Engineer: An asparagine in a loop of the target meets both CDR2 and CDR3 of this nanobody. The target is galactoside O-acetyltransferase from Bacillota.

Target sequence: MIELFYRIIKKILIIFHKILNFGLYKNGVILYGIPKLINRKNINLDHNVRINGNVFIHGDGGVHIGENTTLSYGATIISTGYDVRSWDKNKINKNHKSKSINIGKNVWICANATILPGVNISDEIVVAAGSLVNSDLLESGYIYGGIPAKKLRKFYKG

Starting nanobody: QVQLVESGGGLVQAGGSLRLSCAASGRTSSIIIVAWFRRAPGKEREFVAAIFWSSEGTYYTDSVKGRFTISRDHAKNTVSLQMNSLRPEDTAVYYCAATGRVTLKEEYFGSWGQGTRVTVSA

The two are predicted to dock like this:
């Protein structure tokens, strides 16, 4: 009874969230939980993107997620951060530097993976759970993983 | 639609420099990558360098690394290819191309310029 009640409330909350954010979800985005979003106007989600629970997307630098891509539970996409290259001894500022993130089609961002500012991920890539992606992943058909993420193995049959 | 116009080609002696420009117009908001390709006489077209439109990440074929620099001018919607330490082997028609896909594969570049000729004399 209590568990069924929670599932009903969660579905209602997802429906309200999608209505309030129609422009973001209009392309047929599938929500299994409500993501935390910063600067939603700079976030573009293509058709059939799937977003699981506890996903975080910081859109300040621009975030584009391609068709059929899945963001698994706890996936974290951060397009901004402090610009530490401007820091010197006794001169530290807290200005942000934002860089766009572009994720291609048919990508799987596994649970608790983190994508850093400026990263570009090509079509048909798997990012293994818990990975930190700090550079472009441009070779389709591979699983990447680790901290920092490196190419691990091909997932295409053949 | 994205329209691309190259400029800056010409004749130069080996060891010299040239700067190519690619002016983008039209639906430039759809651009993900701008790249330079080249076709030498009697050879197939090959990838030279690419820049991601927004992040400005750059990629180069091995034979031009350290000699060529690709860059973007946000104010003018142009991409430049600075070619230093030119060799006769760099002689080719250089093409600017754009794609809305996150890929460096030539077949996914849907917009192409007409090309600009670069000749490097010995």
């Amino acid at each position: 009874m209590i568990e069924l009640f929670y599932r009903i409330i969660k579905k209602i909350l997802i429906i309200f969230h999608k209505i309030l954010n129609f422009g973001l979800y209009k392309n047929g985005v599938i929500l299994y939980g409500i993501p935390k979003l910063i600067n939603r106007k700079n976030i573009n989600l293509d058709h059939n993107v799937r977003i699981n629970g506890n996903v975080f997307i910081h859109g300040d630098g621009g975030v584009h997620i391609g068709e059929n891509t899945t963001l698994s539970y706890g996936a974290t996409i951060i397009s901004t951060g402090y610009d530490v290259r401007s820091w010197d001894k006794n001169k530290i500022n807290k200005n942000h530097k934002s860089k766009s993130i572009n994720i291609g089609k048919n990508v799987w961002i596994c649970a608790n993976a983190t994508i850093l500012p400026g990263v570009n991920i090509s079509d048909e890539i798997v990012v293994a759970a818990g990975s930190l992606v700090n550079s472009d992943l441009l070779e389709s058909g591979y699983i990447y993983g680790g901290i920092p993420a490196k190419k691990l193995r091909k997932f295409y049959k053949g | 639609q994205v329209q691309l116009v190259e400029s800056g080609g010409g004749l130069v002696q080996a060891g010299g420099s040239l700067r190519l420009s690619c002016a983008a117009s039209g639906r430039t908001s759809s651009i993900i990558i701008v790249a330079w390709f080249r076709r030498a006489p009697g050879k197939e077209r090959e990838f030279v360098a690419a820049i991601f439109w927004s992040s400005e990440g750059t990629y180069y074929t091995d034979s031009v690394k350290g000699r060529f620099t690709i860059s973007r001018d946000h104010a003018k919607n142009t991409v430049s290819l600075q070619m230093n330490s030119l060799r006769p082997e760099d002689t080719a028609v250089y093409y600017c191309a754009a794609t809305g896909r996150v890929t460096l594969k030539e077949e996914y570049f849907g917009s192409w310029g007409q090309g600009t000729r670069v000749t490097v004399s010995a």

How do they fit together?

Analyst: Every structure and effect on binding here is a computational prediction, not a measurement. Numbering runs sequentially along each chain, without an antibody scheme. That asparagine is Asn120. In the binder's CDR2, Ser55 hydrogen-bonds to it, Phe52 rests against it and target Leu138, and Tyr59 engages target Asp136 and Leu138. In CDR3, Val102 lies along target Asn120 to Ser122, Leu104 meets target Leu138, and Arg101 forms a salt bridge with target Asp123.

Engineer: Are the binder substitutions Ser55 to Asn and Thr103 to Ser harmful or helpful to the complex?

Analyst: Very helpful, by prediction, and this mutant becomes the baseline. Asn55 keeps the hydrogen bond to target Asn120 and adds bonds to the backbone of target Ser100 and Gly118, plausibly because its amide reaches farther than a hydroxyl. Binder position 103 only grazes target Ser122 either way. Elsewhere, binder Ser54 gains hydrogen bonds to target Ser100 and Asn102, and Val102 reaches target Gly104, while Phe52 leaves target Leu138. Asn55 looks the likelier cause, though it isn't isolated.

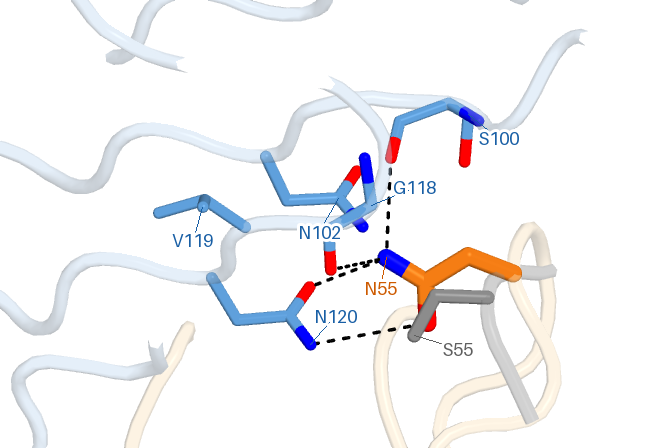
Ser55 to Asn, with the old side chain gray, the new one orange, and target residues including Ser100, Gly118 and Asn120 blue. In every panel, a dashed line is a polar contact in that particular model; the discussion ignores those that don't recur across predictions.

Engineer: Does the mutant with Phe52 to Tyr and Val102 to Thr enhance binding?

Analyst: No, it sharply reduces predicted binding. In the baseline, Phe52 leans on target Asn120, and Val102 fits against target Gly104, Ile121 and Ser122. Each substitution brings a hydroxyl that may be costly to bury, but the mutant has no reliable placement to confirm that.

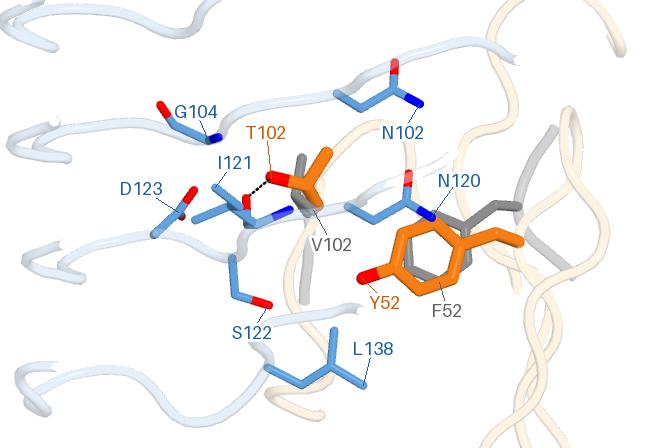
Phe52 to Tyr and Val102 to Thr near target Asn120, Ile121 and Ser122.

Engineer: With Phe52 to Trp and Val102 to Leu, would the binder hold on more firmly?

Analyst: No, far less firmly, as modelled. Both stay hydrophobic, yet the binding geometry becomes uncertain. I suspect shape matters around target Asn120 and Ile121, since tryptophan is bulkier than phenylalanine and leucine branches farther out than valine.

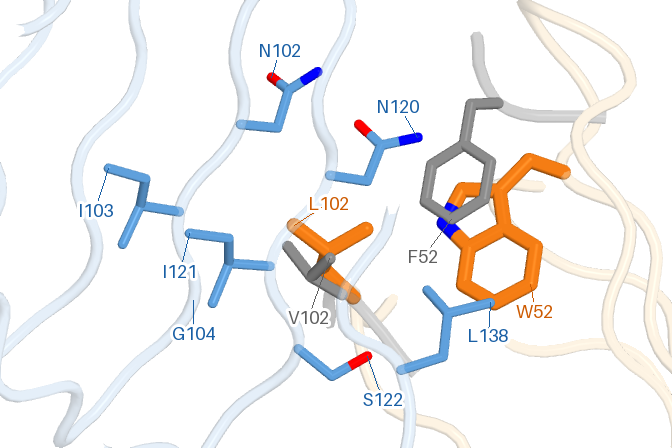
Phe52 to Trp and Val102 to Leu near target Gly104, Asn120 and Ile121.

Engineer: How's binding affected by Phe52 to Trp with Ser54 to Arg?

Analyst: Very negatively, in the prediction. The small Ser54 hydrogen-bonds to target Ser100 and Asn102. A long arginine there, beside an enlarged ring, could crowd CDR2, although the new contacts can't be read with confidence.

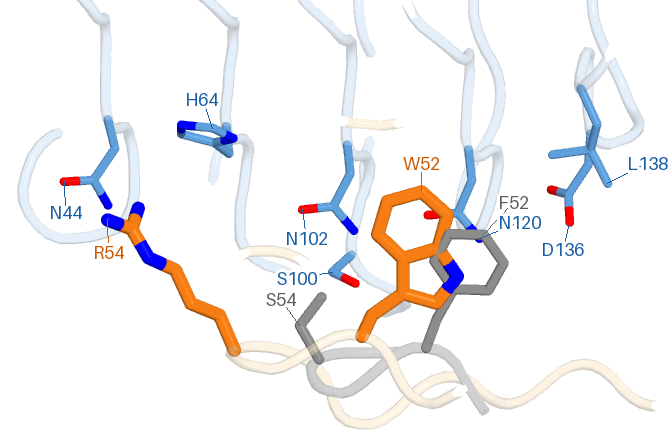
Phe52 to Trp and Ser54 to Arg near target Ser100, Asn102 and Asn120.

Engineer: If Arg101 to His and Val102 to Thr were the only differences from the baseline, would binding remain the same?

Analyst: No, it is expected to fall steeply. His101 loses arginine's salt bridge to target Asp123 and its packing against target Lys105, probably because it is shorter and mostly uncharged. Thr102 keeps the backbone hydrogen bond to target Ser122 and the contact with Gly104, but no longer nestles against Ile121 and Ser122. Any relief of repulsion from that lysine apparently falls short of these losses.

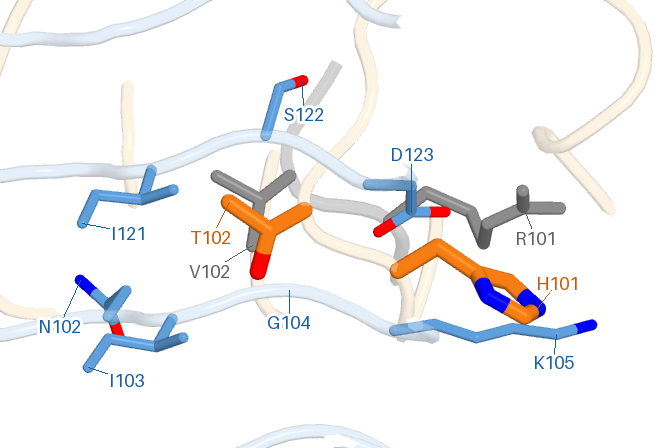
Arg101 to His and Val102 to Thr near target Lys105, Ser122 and Asp123.

Engineer: Do Ser54 to Arg and Leu104 to Ile help or harm the complex?

Analyst: The computed effect is very harmful, with no dependable bound arrangement. Binder Leu104 only brushes target Leu138 in the baseline, whereas Ser54 makes hydrogen bonds. Arg54 recurring in a poor mutant suggests it fits badly, but isoleucine may contribute.

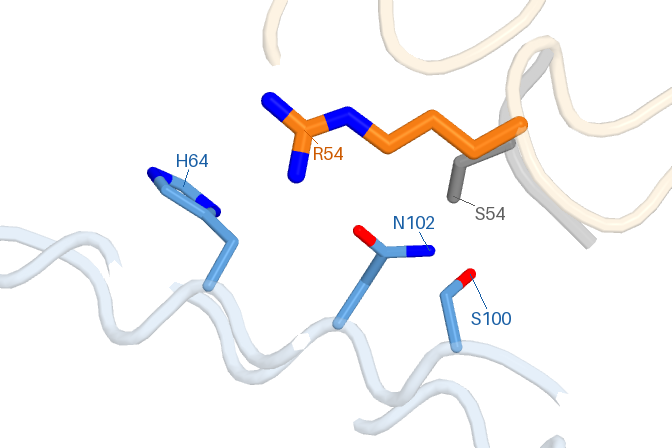
Ser54 to Arg, laid onto the baseline pose, near target His64, Ser100 and Asn102.

Engineer: Is binding enhanced by Ser54 to Gly with Gly110 to Val?

Analyst: No, predicted binding is essentially unaltered, so the baseline stays. Gly54 gives up the hydrogen bonds to target Ser100 and Asn102, and binder position 110, in CDR3, has no lasting target contact in either form. Those serine bonds therefore seem dispensable.

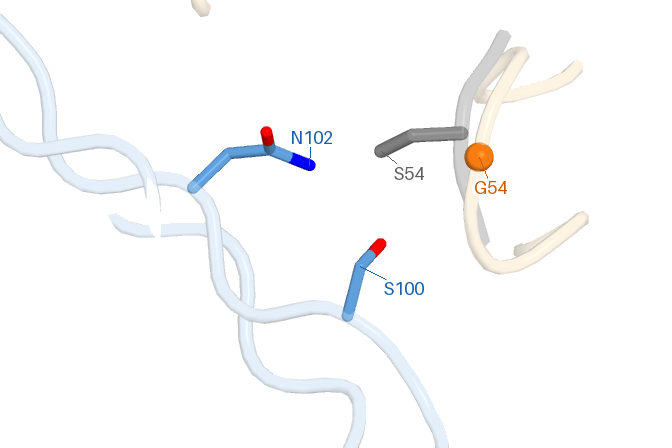
Ser54 to Gly beside target Ser100 and Asn102.

Engineer: Would Ile32 to Lys and Ser54 to Asp give a firmer hold?

Analyst: No, the modelled hold is about as firm as before, and neither is kept. In CDR1, Ile32 hardly reaches target His64 and Asn102, while lysine hydrogen-bonds to both and lies against the histidine. Asp54, meanwhile, loses serine's hydrogen bonds. Gain and loss may cancel, or both may be minor.

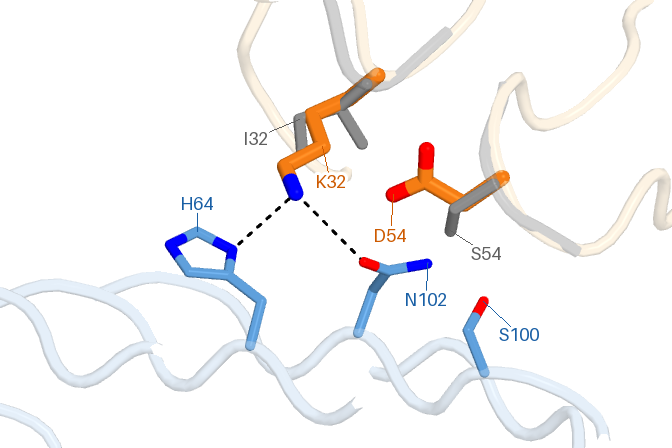
Ile32 to Lys and Ser54 to Asp near target His64, Ser100 and Asn102.

Engineer: How does binding respond to Ile32 to Lys with Val102 to Ile?

Analyst: Very negatively, by prediction, leaving no trustworthy contacts to compare. Since Lys32 is tolerated alongside Asp54, suspicion falls on Ile102. Even one extra carbon may be too much where valine meets target Gly104, Ile121 and Ser122.

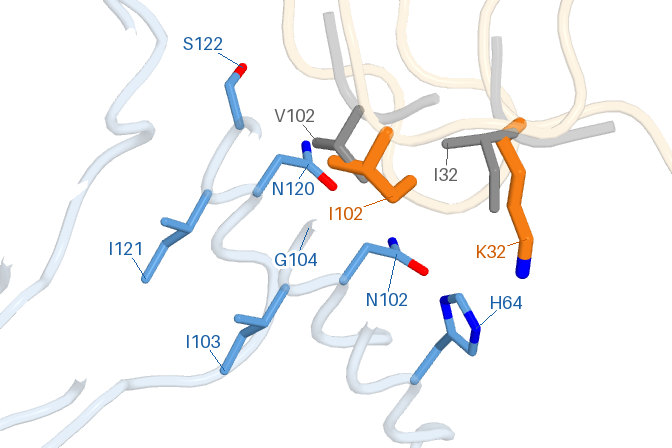
Ile32 to Lys and Val102 to Ile near target His64, Gly104 and Ile121.

Engineer: Would binding stay the same with only the binder's Ile33 to Val and Lys105 to Pro?

Analyst: No, it is predicted to increase, and this mutant becomes the baseline. Neither position touches the target steadily, before or after, so direct contacts don't explain the gain. Proline might stiffen CDR3, or valine might adjust how CDR1 sits.

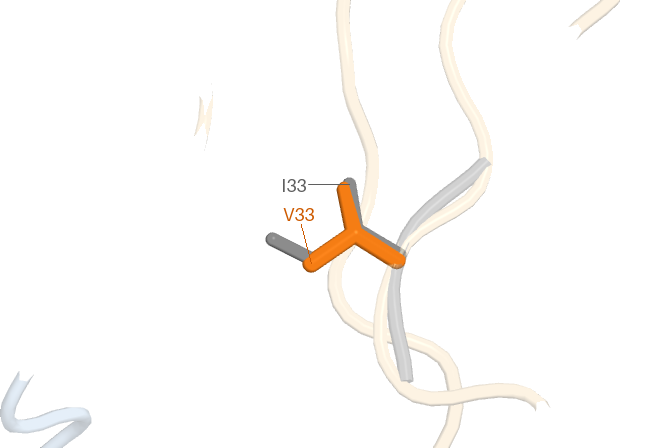
Ile33 to Val, with no target residue close enough to draw.

Engineer: Is Phe52 to Leu with Tyr59 to Lys helpful or harmful?

Analyst: Severely harmful, as computed. In this baseline, Phe52 covers target Asn120 and Leu138, while Tyr59 lies against target Leu138 and Asp136 and hydrogen-bonds to the latter. Lysine could in principle pair with that aspartate, but no convincing complex emerges. Losing both rings probably removes useful packing surface.

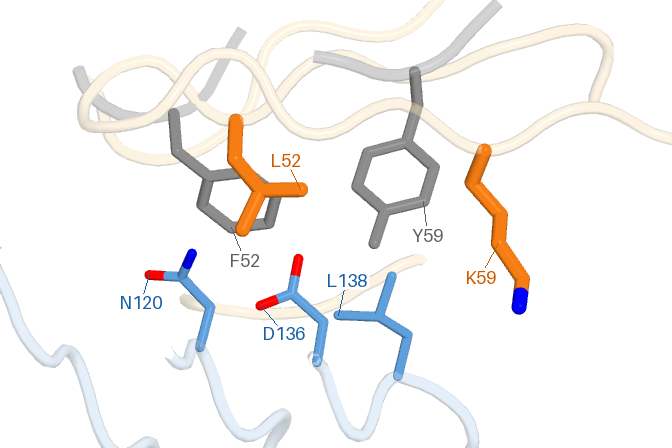
Phe52 to Leu and Tyr59 to Lys near target Asn120, Asp136 and Leu138.

Engineer: Does Phe52 to Tyr with Tyr59 to Val improve binding?

Analyst: No, it reduces predicted binding. Tyr52 keeps target Asn120 but loses Leu138. Val59 still meets that leucine but, short and without a hydroxyl, loses target Asp136. Binder Val102 also slips off target Asn120, and new hydrogen bonds from binder Ser103 to target Asp123 apparently don't compensate.

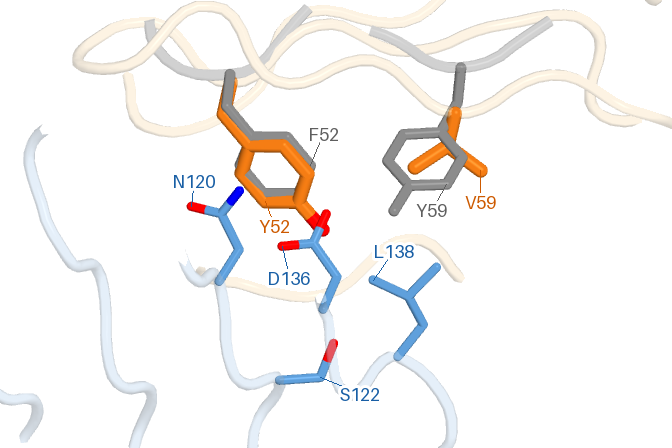
Phe52 to Tyr and Tyr59 to Val near target Asn120, Asp136 and Leu138.

Engineer: If the binder carried Phe52 to Leu and Ser54 to Gly, would it grip more firmly?

Analyst: No, the expected grip is far weaker, and its position on the target is unclear. Gly54 is tolerated in another pairing, so losing the flat ring against target Asn120 and Leu138 is the likelier problem, perhaps compounded by a looser loop.

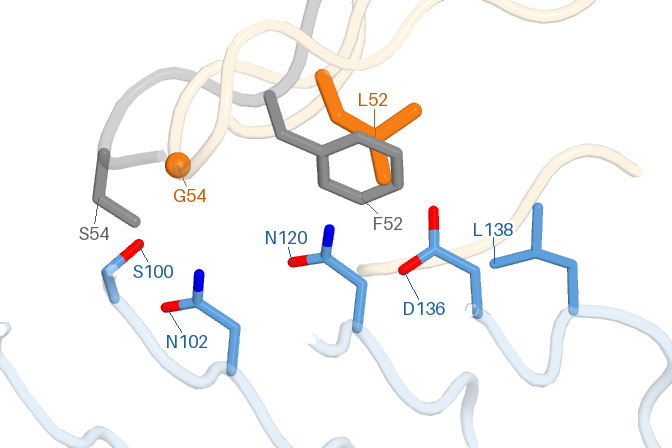
Phe52 to Leu and Ser54 to Gly near target Ser100, Asn120 and Leu138.

Engineer: What do Val102 to Leu and Ser103 to His do to binding?

Analyst: They weaken it greatly in the prediction. Baseline Val102 sits among target Asn102, Gly104, Asn120, Ile121 and Ser122, while Ser103 merely skims that serine. Leucine may overfill this niche, but without a reliable structure I can't clear histidine.

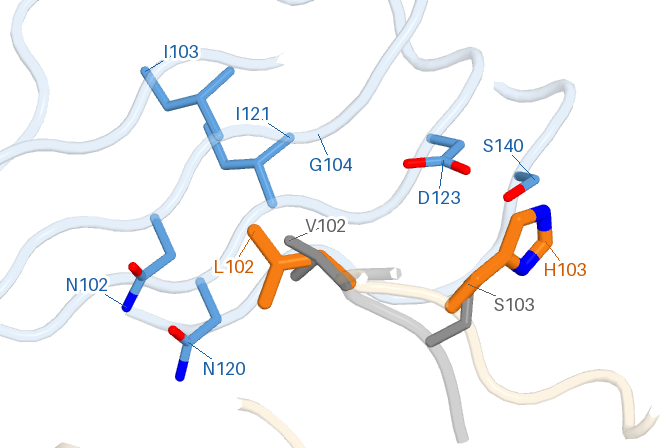
Val102 to Leu and Ser103 to His near target Gly104, Ile121 and Asp123.

Engineer: With just Asn55 to Glu and Ser103 to Tyr, would binding be unchanged?

Analyst: No, computed binding drops a long way, and the fit is unresolved. Asn55 bonds to target Asn120 and the backbone of Ser100 and Gly118. Glutamate's side chain is longer, charged and unable to donate hydrogen bonds, so it probably can't sustain that network. The bulky Tyr103 could also interfere.

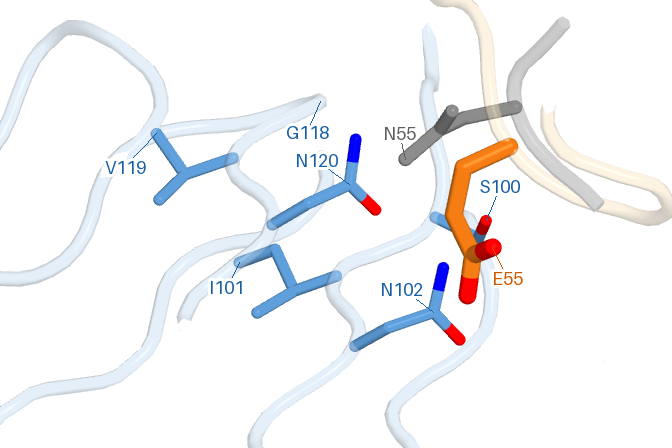
Asn55 to Glu, laid onto the baseline pose, near target Ser100, Gly118 and Asn120.

Engineer: Is the complex helped or harmed by Phe52 to Tyr and Ser54 to Asn?

Analyst: Harmed, according to the prediction. Asn54 still bonds to target Ser100 and Asn102, but Tyr52 again misses target Leu138. Binder Asn55 loses a backbone hydrogen bond to target Ser100 and its packing against Gly118, and binder Val102 loses its backbone bond to target Ser122. That suggests a shift affecting both loops.

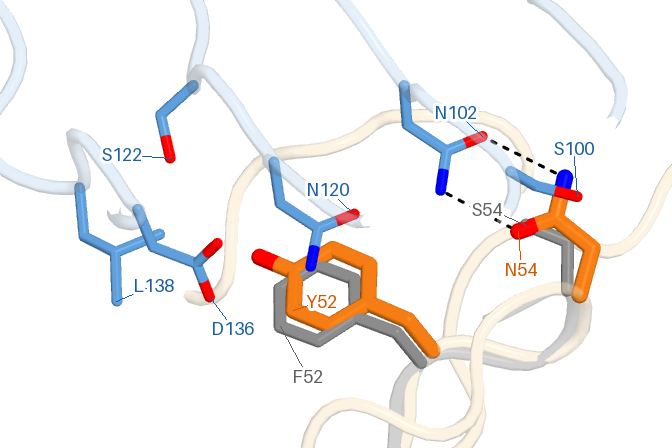
Phe52 to Tyr and Ser54 to Asn near target Ser100, Asn102, Asn120 and Leu138.

Engineer: Does the mutant with Thr28 to Ile and Pro105 to Ala bind better?

Analyst: No, modelled binding is about the same, and neither is kept. These CDR1 and CDR3 positions make no persistent target contact in either form. Alanine's adequacy argues against proline's rigidity explaining the earlier gain, which may instead come from Val33 or from removing the binder's lysine.

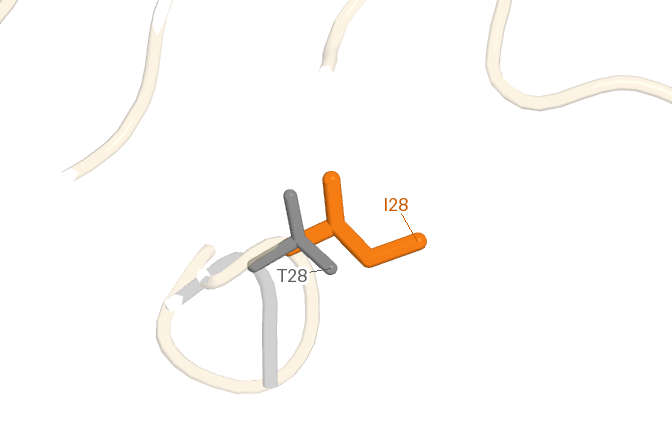
Thr28 to Ile, with no target residue near enough to show.

Engineer: Which design ranks best overall?

Analyst: The one carrying Ile33 to Val, Ser55 to Asn, Thr103 to Ser and Lys105 to Pro. It is predicted to bind far better than the start, with a confidently modelled interface.

Its sequence is: QVQLVESGGGLVQAGGSLRLSCAASGRTSSIIVVAWFRRAPGKEREFVAAIFWSNEGTYYTDSVKGRFTISRDHAKNTVSLQMNSLRPEDTAVYYCAATGRVSLPEEYFGSWGQGTRVTVSA

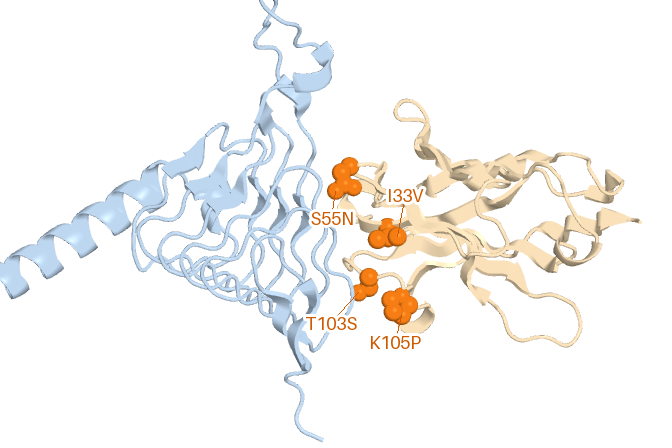
The whole final complex, with the target pale blue, the binder pale orange, and side chains that differ from the start as orange spheres.

Engineer: What does this target want from a binder?

Analyst: The substitutions come in pairs, so individual preferences are inferences. In CDR2, the predictions favor phenylalanine at 52 against target Asn120 and Leu138, a compact amide at 55 bonding to target Ser100, Gly118 and Asn120, and tyrosine at 59 spanning target Asp136 and Leu138. In CDR3, they favor arginine at 101 reaching target Asp123 and a small, nonpolar valine at 102 along target Asn120 to Ser122, with Leu104 retained beside target Leu138.

Binder position 54 can accept serine, glycine or aspartate, and positions 28, 32, 105 and 110 show some latitude. The predictions argue against arginine at 54, glutamate at 55, anything larger or more polar at 102, and even conservative replacements for Phe52.